# Mutating a minibinder against an archaeal alpha-ribazole-phosphate phosphatase

Target sequence: MKLSDINSQDLKKDQPKELEGDIDHNIIEILEEEGITVDMLVDTALELYAPHPGLETREIAEERFRRELYIAISDANLCLLIYSGILLEREGEKGKLPNISRSSYEMDLTFIIADEVIGMSIAKYISGDKGIFEFVRFDKQKPGILSKLGPFMDDVIGGLIGGVSANMYTRGMAEAAENERKPKKNLNNSGAIAG

Starting binder: MSIDFDQVYSDLLDIADRKNEPKLAKKVRVIRLYAGDSLSVAASLVYNALDDHKDDPEAVKVLKEKLKELIDEADEEELADIKYMKEVLNN

In silico complex, binder last:
Amino acid sequence: MKLSDINSQDLKKDQPKELEGDIDHNIIEILEEEGITVDMLVDTALELYAPHPGLETREIAEERFRRELYIAISDANLCLLIYSGILLEREGEKGKLPNISRSSYEMDLTFIIADEVIGMSIAKYISGDKGIFEFVRFDKQKPGILSKLGPFMDDVIGGLIGGVSANMYTRGMAEAAENERKPKKNLNNSGAIAG
Amino acid sequence: MSIDFDQVYSDLLDIADRKNEPKLAKKVRVIRLYAGDSLSVAASLVYNALDDHKDDPEAVKVLKEKLKELIDEADEEELADIKYMKEVLNN
Repeated sequence: MKLSDINSQDLKKDQPKELEGDIDHNIIEILEEEGITVDMLVDTALELYAPHPGLETREIAEERFRRELYIAISDANLCLLIYSGILLEREGEKGKLPNISRSSYEMDLTFIIADEVIGMSIAKYISGDKGIFEFVRFDKQKPGILSKLGPFMDDVIGGLIGGVSANMYTRGMAEAAENERKPKKNLNNSGAIAG
Repeated sequence: MSIDFDQVYSDLLDIADRKNEPKLAKKVRVIRLYAGDSLSVAASLVYNALDDHKDDPEAVKVLKEKLKELIDEADEEELADIKYMKEVLNN
């Protein structure tokens, strides 16, 4: 069984209600403790928004990104991956990272690779190799809050919004392709024609 | 016939070195360690590097050659990933 095969199916009926009220310690509240709101995630992701069939306006893309974000974070395993990066960042700020000095953490030295592994894992868990493509794209541009985050959090958030963005574009393109395959002239009397 | 992934990653690292881009080099090395035999992932790095180095004719030439090699060997699923990347970057 591939990791991608178990993603959405394991959390099918608890999305996103699990995040709205049944969880005492949910990832949205945890991110807000770090100064990161859903609106900031949306705004950051949409700085790289590219109009596509199915996502023709920024308003549509924003709505779809929010939907995909809530689907993604309804998965407890993804939330744990995100939280691991949050905890590492907190410990880095305190000088408590194992085998890493505070000054090495503060200099964001390139020999530390755990941040990239976590970010790539987050993106790949959400949307596979398309997620990795977006992770690289967001890391290159560092739009919005990504340019302001510490070494672990910029990768965690880049992976999250990259993975979610890939799902947003993929579903938008699939919906647009399906609409183009709608029956030729019969839609005005019956919308039940299989496509 | 078959993809020389070692050469793709070597070419990406040579570009990062020449352009003094240590963060790109780090990301390429980490991704290679984790997913180095994935055609879609290699294409991801090549496409992002092409977008980043549009004004460098030497980089563009090398990266386009690698992209063509990847496309020529891609299966149906890998081609769908590549189409996605192309569509995202052309906007």

The site on the phosphatase was mostly helical. Ile113, Val117, Met120, Ile132, Phe133 and Val136 formed a hydrophobic surface, bordered by acidic Asp115, Glu116, Asp129 and Asp139 and basic Lys130, Arg137 and Lys140. The binder met it with helices 2, 3 and 5. All structures and binding effects described here came from computation rather than experiment.

Each candidate was compared with the baseline, the best design up to that point. Mutations are always in the 91-residue binder, and residues numbered above 100 belong to the target.

## Leu45 to Ala, Met85 to Arg, Glu87 to Arg

Leu45 lay against Val136 and Met85 against Phe133, while Glu87 made a backbone hydrogen bond to the target's His52. The candidate ranked far worse. Ala45 lost contact, although Arg85 reached Lys130, Phe133 and the Asp129 backbone, and Arg87 touched His52. Losing hydrophobic packing while placing a positive charge beside Lys130 may have been the cost.

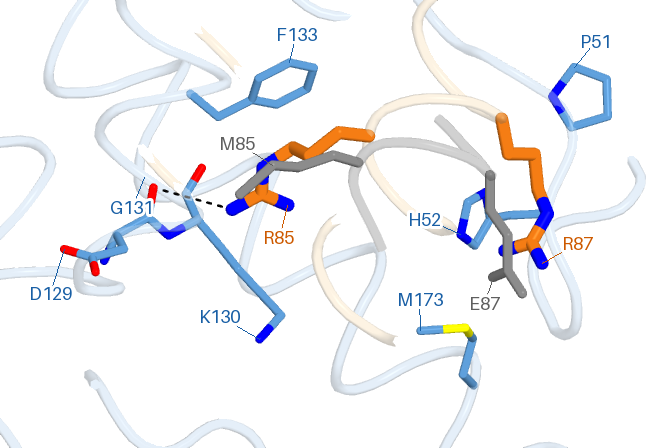
Met85 to Arg and Glu87 to Arg near the target's His52, Lys130 and Phe133, with old side chains gray, new ones orange and target residues blue. In every panel, a dashed line is a polar contact in that particular model; some don't hold up in repeat predictions, and the text doesn't count them.

## Lys27 to Ala, Val41 to Ile, Asn91 to Val

On helix 2, Lys27 formed salt bridges with Glu116 and Asp139. Val41 touched Asp129 and Ile132, and Asn91 hydrogen-bonded to the backbone of the target's Pro51. Predicted affinity fell sharply. Ile41 kept the same partners, but Ala27 and Val91 had none. The missing salt bridges were a plausible cause, though not an isolated one.

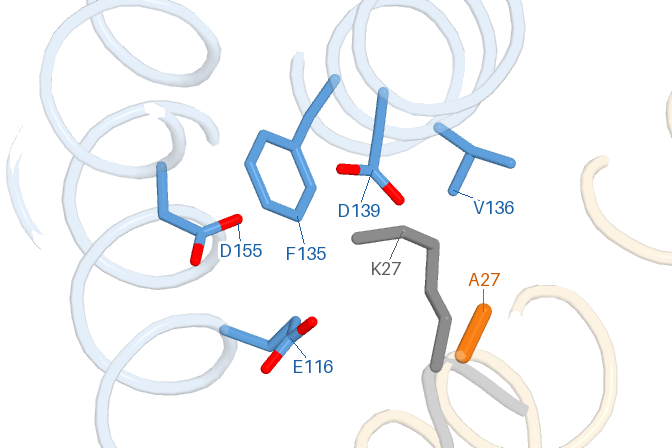
Lys27 to Ala, with the target's Glu116, Val136 and Asp139.

## Glu87 to Asn

This mutation altered only the helix 5 residue whose backbone bonded to the target's His52. It ranked worse. Asn87 packed against His52 and hydrogen-bonded to both it and the target's Pro51 backbone, so the contacts did not explain the decline.

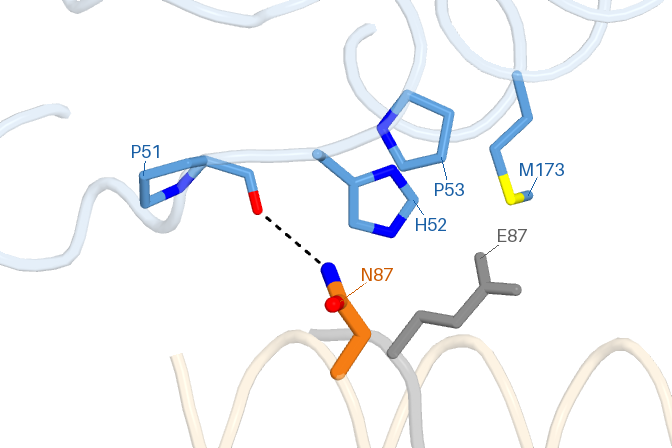
Glu87 to Asn beside the target's Pro51 and His52.

## Ser38 to Tyr, Asp51 to Trp, Met85 to Trp

Aromatics replaced Ser38, a loop residue hydrogen-bonded to Asp129; Asp51, paired with Lys140; and Met85, resting on Phe133. The set was expected to reduce affinity greatly. Tyr38 bonded to Lys124 instead and Trp85 stayed on Phe133, but Trp51 found no partner. The added bulk apparently did not repay the lost salt bridge.

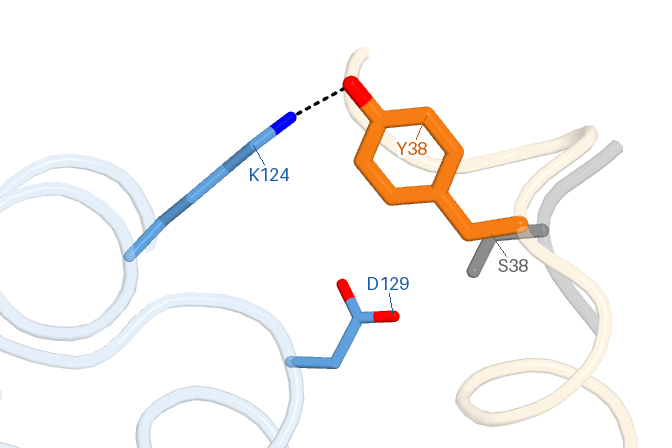
Ser38 to Tyr, with the target's Lys124 and Asp129.

## Asp51 to Tyr, Tyr84 to Phe, Glu87 to Asn

Besides Asp51's bridge to Lys140 and Glu87's bond to the target's His52, this candidate involved Tyr84, which packed broadly around Phe133 and hydrogen-bonded to Glu134. Predicted affinity fell. Tyr51 only grazed Gln141, and Phe84, lacking a hydroxyl, lost the Glu134 bond. Asn87 again engaged His52; since it had lowered the ranking alone, the other two could not be assigned the loss.

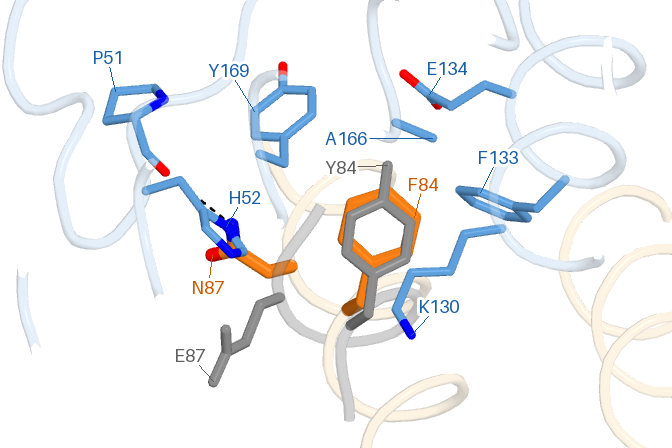
Tyr84 to Phe and Glu87 to Asn, near the target's His52, Phe133 and Glu134.

## Lys26 to Leu

Lys26, on helix 2, formed a salt bridge with Asp115, bonded to the Ile112 backbone and touched Thr110, Ile113 and Glu116. The candidate ranked better and became the baseline. Leu26 touched only Ile113, but the binder shifted, bringing Val30 onto Met120 and Tyr34 onto Ser121. The gain may have come from that reseating more than from leucine's own contact.

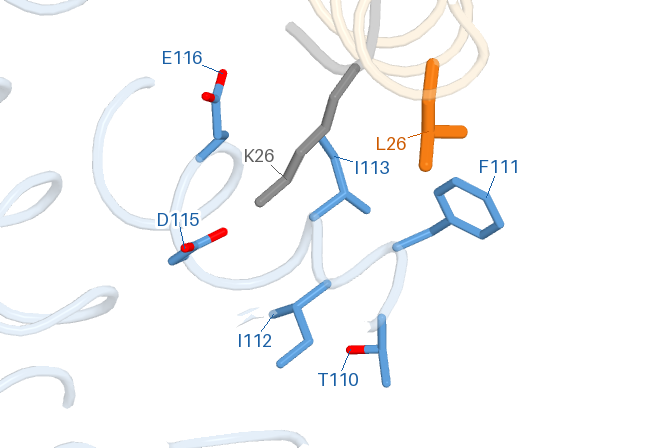
Lys26 to Leu, with the target's Ile112, Ile113, Asp115 and Glu116.

## Ala35 to His, Asn48 to Tyr, Ile82 to Val

In the new baseline, Ala35 sat against Ile132, Asn48 against Lys140 and Ile82 against Phe133. Enlarging the first two and shortening the third ranked far worse. His35 hydrogen-bonded to Lys124 and Tyr48 spread across Phe133, Val136 and Arg137, while Val82 lost contact. The binder moved, perhaps pushed out of a better fit by the larger rings.

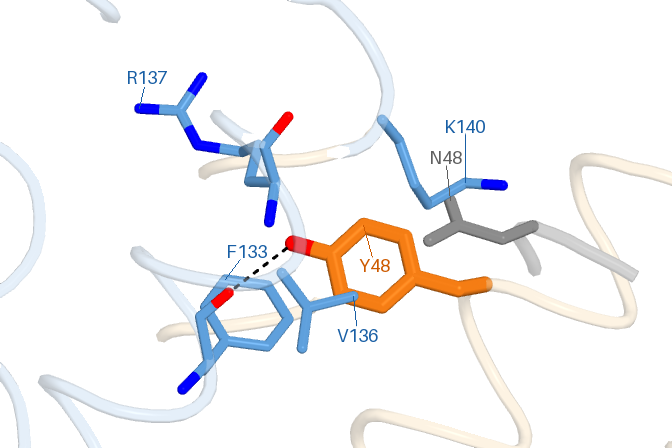
Asn48 to Tyr, with the target's Phe133, Val136, Arg137 and Lys140.

## Lys27 to His

Lys27 still bridged Glu116 and Asp139. With histidine there, predicted affinity dropped steeply. His27 hydrogen-bonded to Asp139 and touched Met120 and Val136, but the binder shifted: Lys23 took over both acids, and Tyr34 left Met120. Like alanine, the shorter, mostly neutral histidine probably could not stand in for a long, charged side chain.

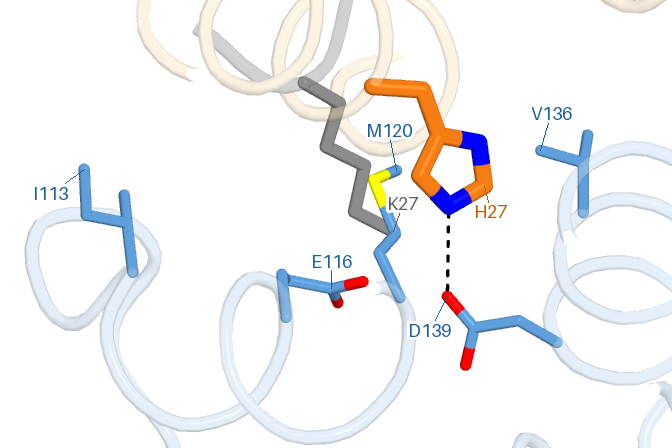
Lys27 to His, near the target's Glu116, Met120 and Asp139.

## Ile31 to Tyr, Val41 to Ile, Met85 to Val

All three original residues met the hydrophobic surface: Ile31 at Met120, Val41 at Ile132 and Phe133, and Met85 at Phe133. This combination ranked far below the baseline. Tyr31 added Phe135, Val136 and a hydrogen bond to Asp139, and Ile41 added Asp129, but Val85 no longer reached the target. Either crowding or the lost Phe133 contact could have been responsible.

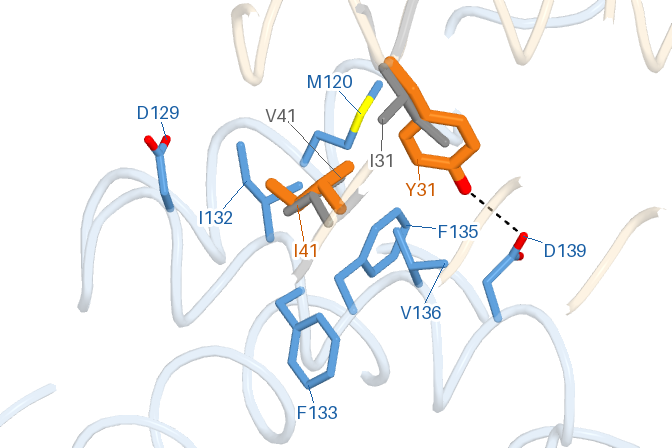
Ile31 to Tyr and Val41 to Ile, with the target's Met120, Ile132, Phe133 and Asp139.

## Tyr34 to Leu

Tyr34 covered Val117, Met120 and Ser121, hydrogen-bonding to Ser121 and, through its backbone, to Lys124. Leucine was expected to reduce affinity substantially. It kept Val117 and Met120 but lost both hydrogen bonds, and the binder slid away from its previous position. The site seemed to need tyrosine's reach and hydroxyl as well as hydrophobicity.

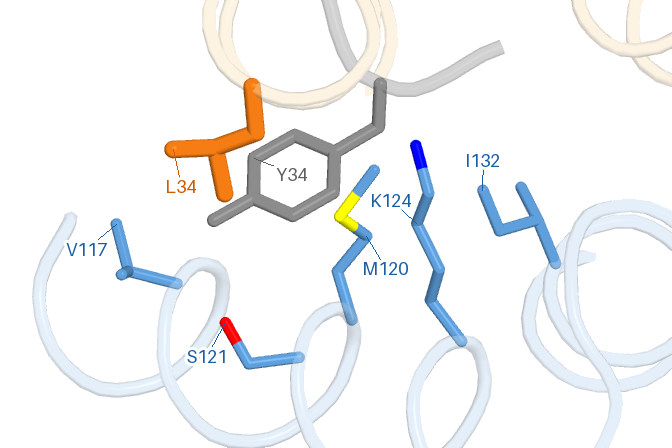
Tyr34 to Leu, with the target's Val117, Met120, Ser121 and Lys124.

## Val30 to Ala, Glu76 to Gln, Glu77 to Gly

Val30 packed against Ile113 and Met120; on helix 5, Glu76 brushed Met173 and Glu77 touched Lys130. The candidate ranked worse. Ala30 scarcely reached its partners, and Gln76 and Gly77 made no lasting contact. Thinner packing was a likely contributor, and glycine may also have loosened the helix.

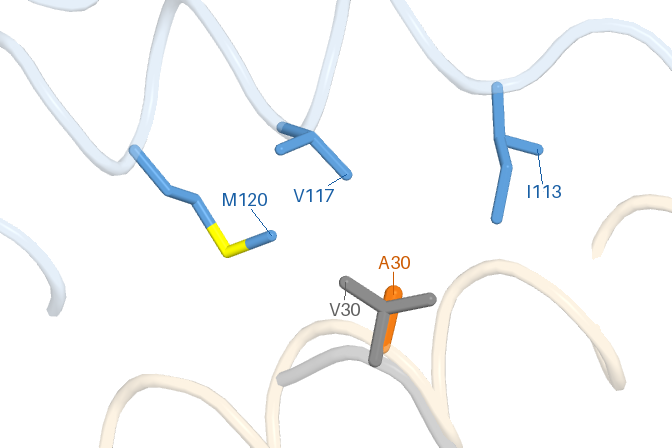
Val30 to Ala, facing the target's Ile113, Val117 and Met120.

## Lys23 to Arg

Lys23, early in helix 2, formed a salt bridge with Asp108 in a target loop. Predicted affinity fell a long way. Arg23 kept the bridge and added a bond to the Asp108 backbone, yet the binder shifted, Val30 leaving Met120 and Ala35 leaving Ile132. Accommodating the larger charged group may have cost packing further along.

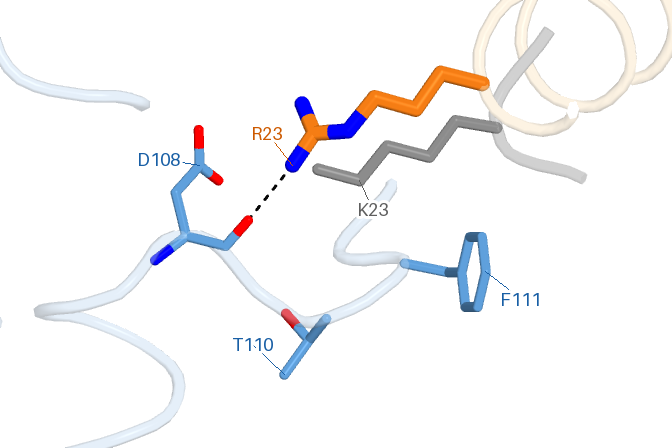
Lys23 to Arg, beside the target's Asp108 and Thr110.

## Leu26 to Lys, Ser44 to Leu, Ala80 to Ile

Leu26 touched Ile113, Ser44 on helix 3 touched Phe133, and Ala80 on helix 5 touched Met173. Predicted affinity rose, and all three mutations were carried forward. The restored Lys26 bridged Asp115 and bonded to the Leu109 and Ile112 backbones. Leu44 extended over Phe133, Val136 and Arg137, while Ile80 stayed on Met173. Fuller hydrophobic coverage plausibly helped, although the contributions were not separated.

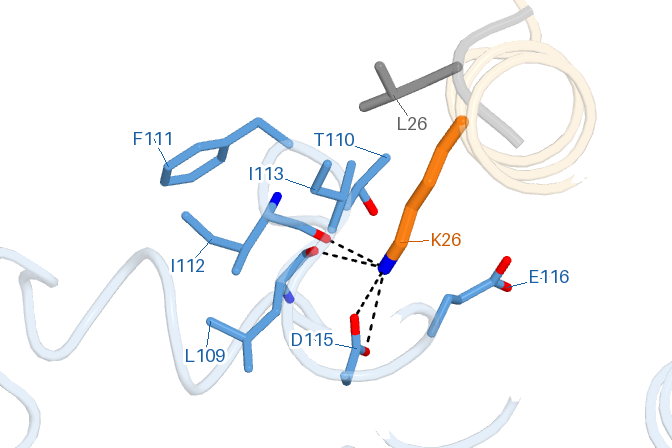
Leu26 to Lys, with the target's Leu109, Ile112, Ile113 and Asp115.

## Leu44 to Glu, Asp51 to Pro, Asp52 to Ser

Leu44 covered Phe133, Val136 and Arg137, and the binder's Asp51 and Asp52 both paired with Lys140. Replacing them ranked much worse. Glu44 kept the same neighbors but put a charge on a largely hydrophobic patch, and both salt bridges disappeared. Proline may have strained helix 3 too.

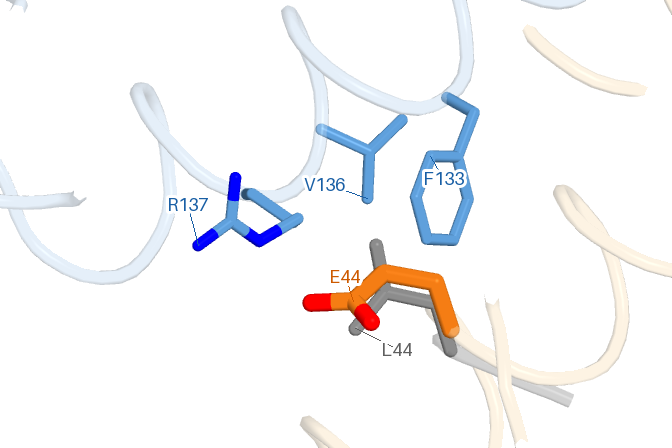
Leu44 to Glu, against the target's Phe133, Val136 and Arg137.

## Ile31 to Val, Glu69 to Gln, Asp81 to Glu

Ile31 touched Met120, Glu69 lay away from the interface, and Asp81 bridged Lys130 while touching Phe133. Predicted affinity was essentially unchanged, and the baseline stayed. Val31 retained Met120, Gln69 remained out of contact, and Glu81 kept the bridge though not Phe133. These conservative swaps apparently preserved what mattered.

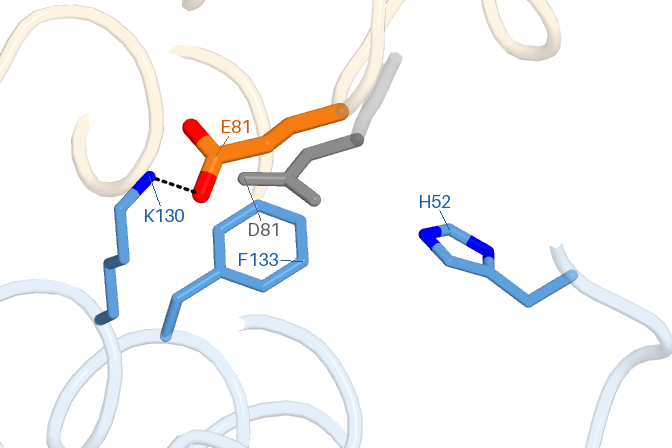
Asp81 to Glu, near the target's Lys130 and Phe133.

## The final design

Best binder overall: MSIDFDQVYSDLLDIADRKNEPKLAKKVRVIRLYAGDSLSVAALLVYNALDDHKDDPEAVKVLKEKLKELIDEADEEELIDIKYMKEVLNN

It ranked far better than the start, with a confidently predicted interface. Because position 26 had returned to lysine, the only net mutations were Ser44 to Leu and Ala80 to Ile.

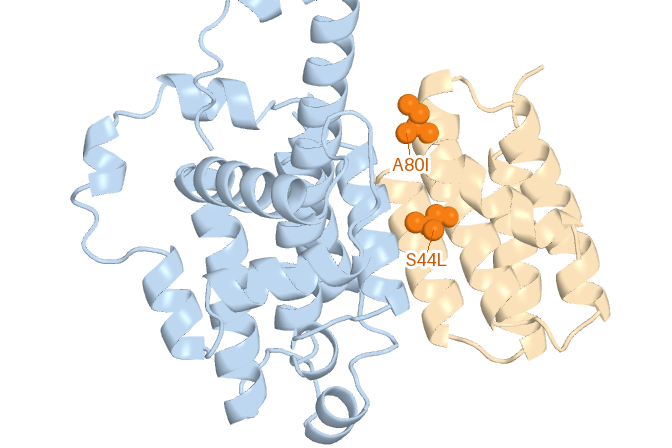
The final complex, with the target pale blue, the binder pale orange and side chains that differ from the start as orange spheres.

## What this target wants from a binder

The predictions favored a hydrophobic center flanked by complementary charges. On helix 2, that meant Val30 and an isoleucine or valine at 31 against Met120, with Tyr34 both packing and hydrogen-bonding to Ser121. Lys23 and Lys27 suited Asp108 and Asp139. Position 26 was more permissive, with leucine and lysine each appearing in an improved design.

Across helices 3 and 5, the favored design put nonpolar Val41, Leu44, Ile82 and Met85 around Phe133, and Ile80 on Met173. Acids at binder positions 51 and 52 met Lys140, and one at 81 met Lys130. Most of these were tested only in combination.

The clearest things to avoid were arginine at 23, histidine at 27, leucine at 34 and, in the starting design, asparagine at 87. Candidates that trimmed the central packing or introduced bulky aromatics also ranked worse. Extra contacts at one residue often accompanied lower predicted affinity, so the fit of the whole binder seemed to matter more.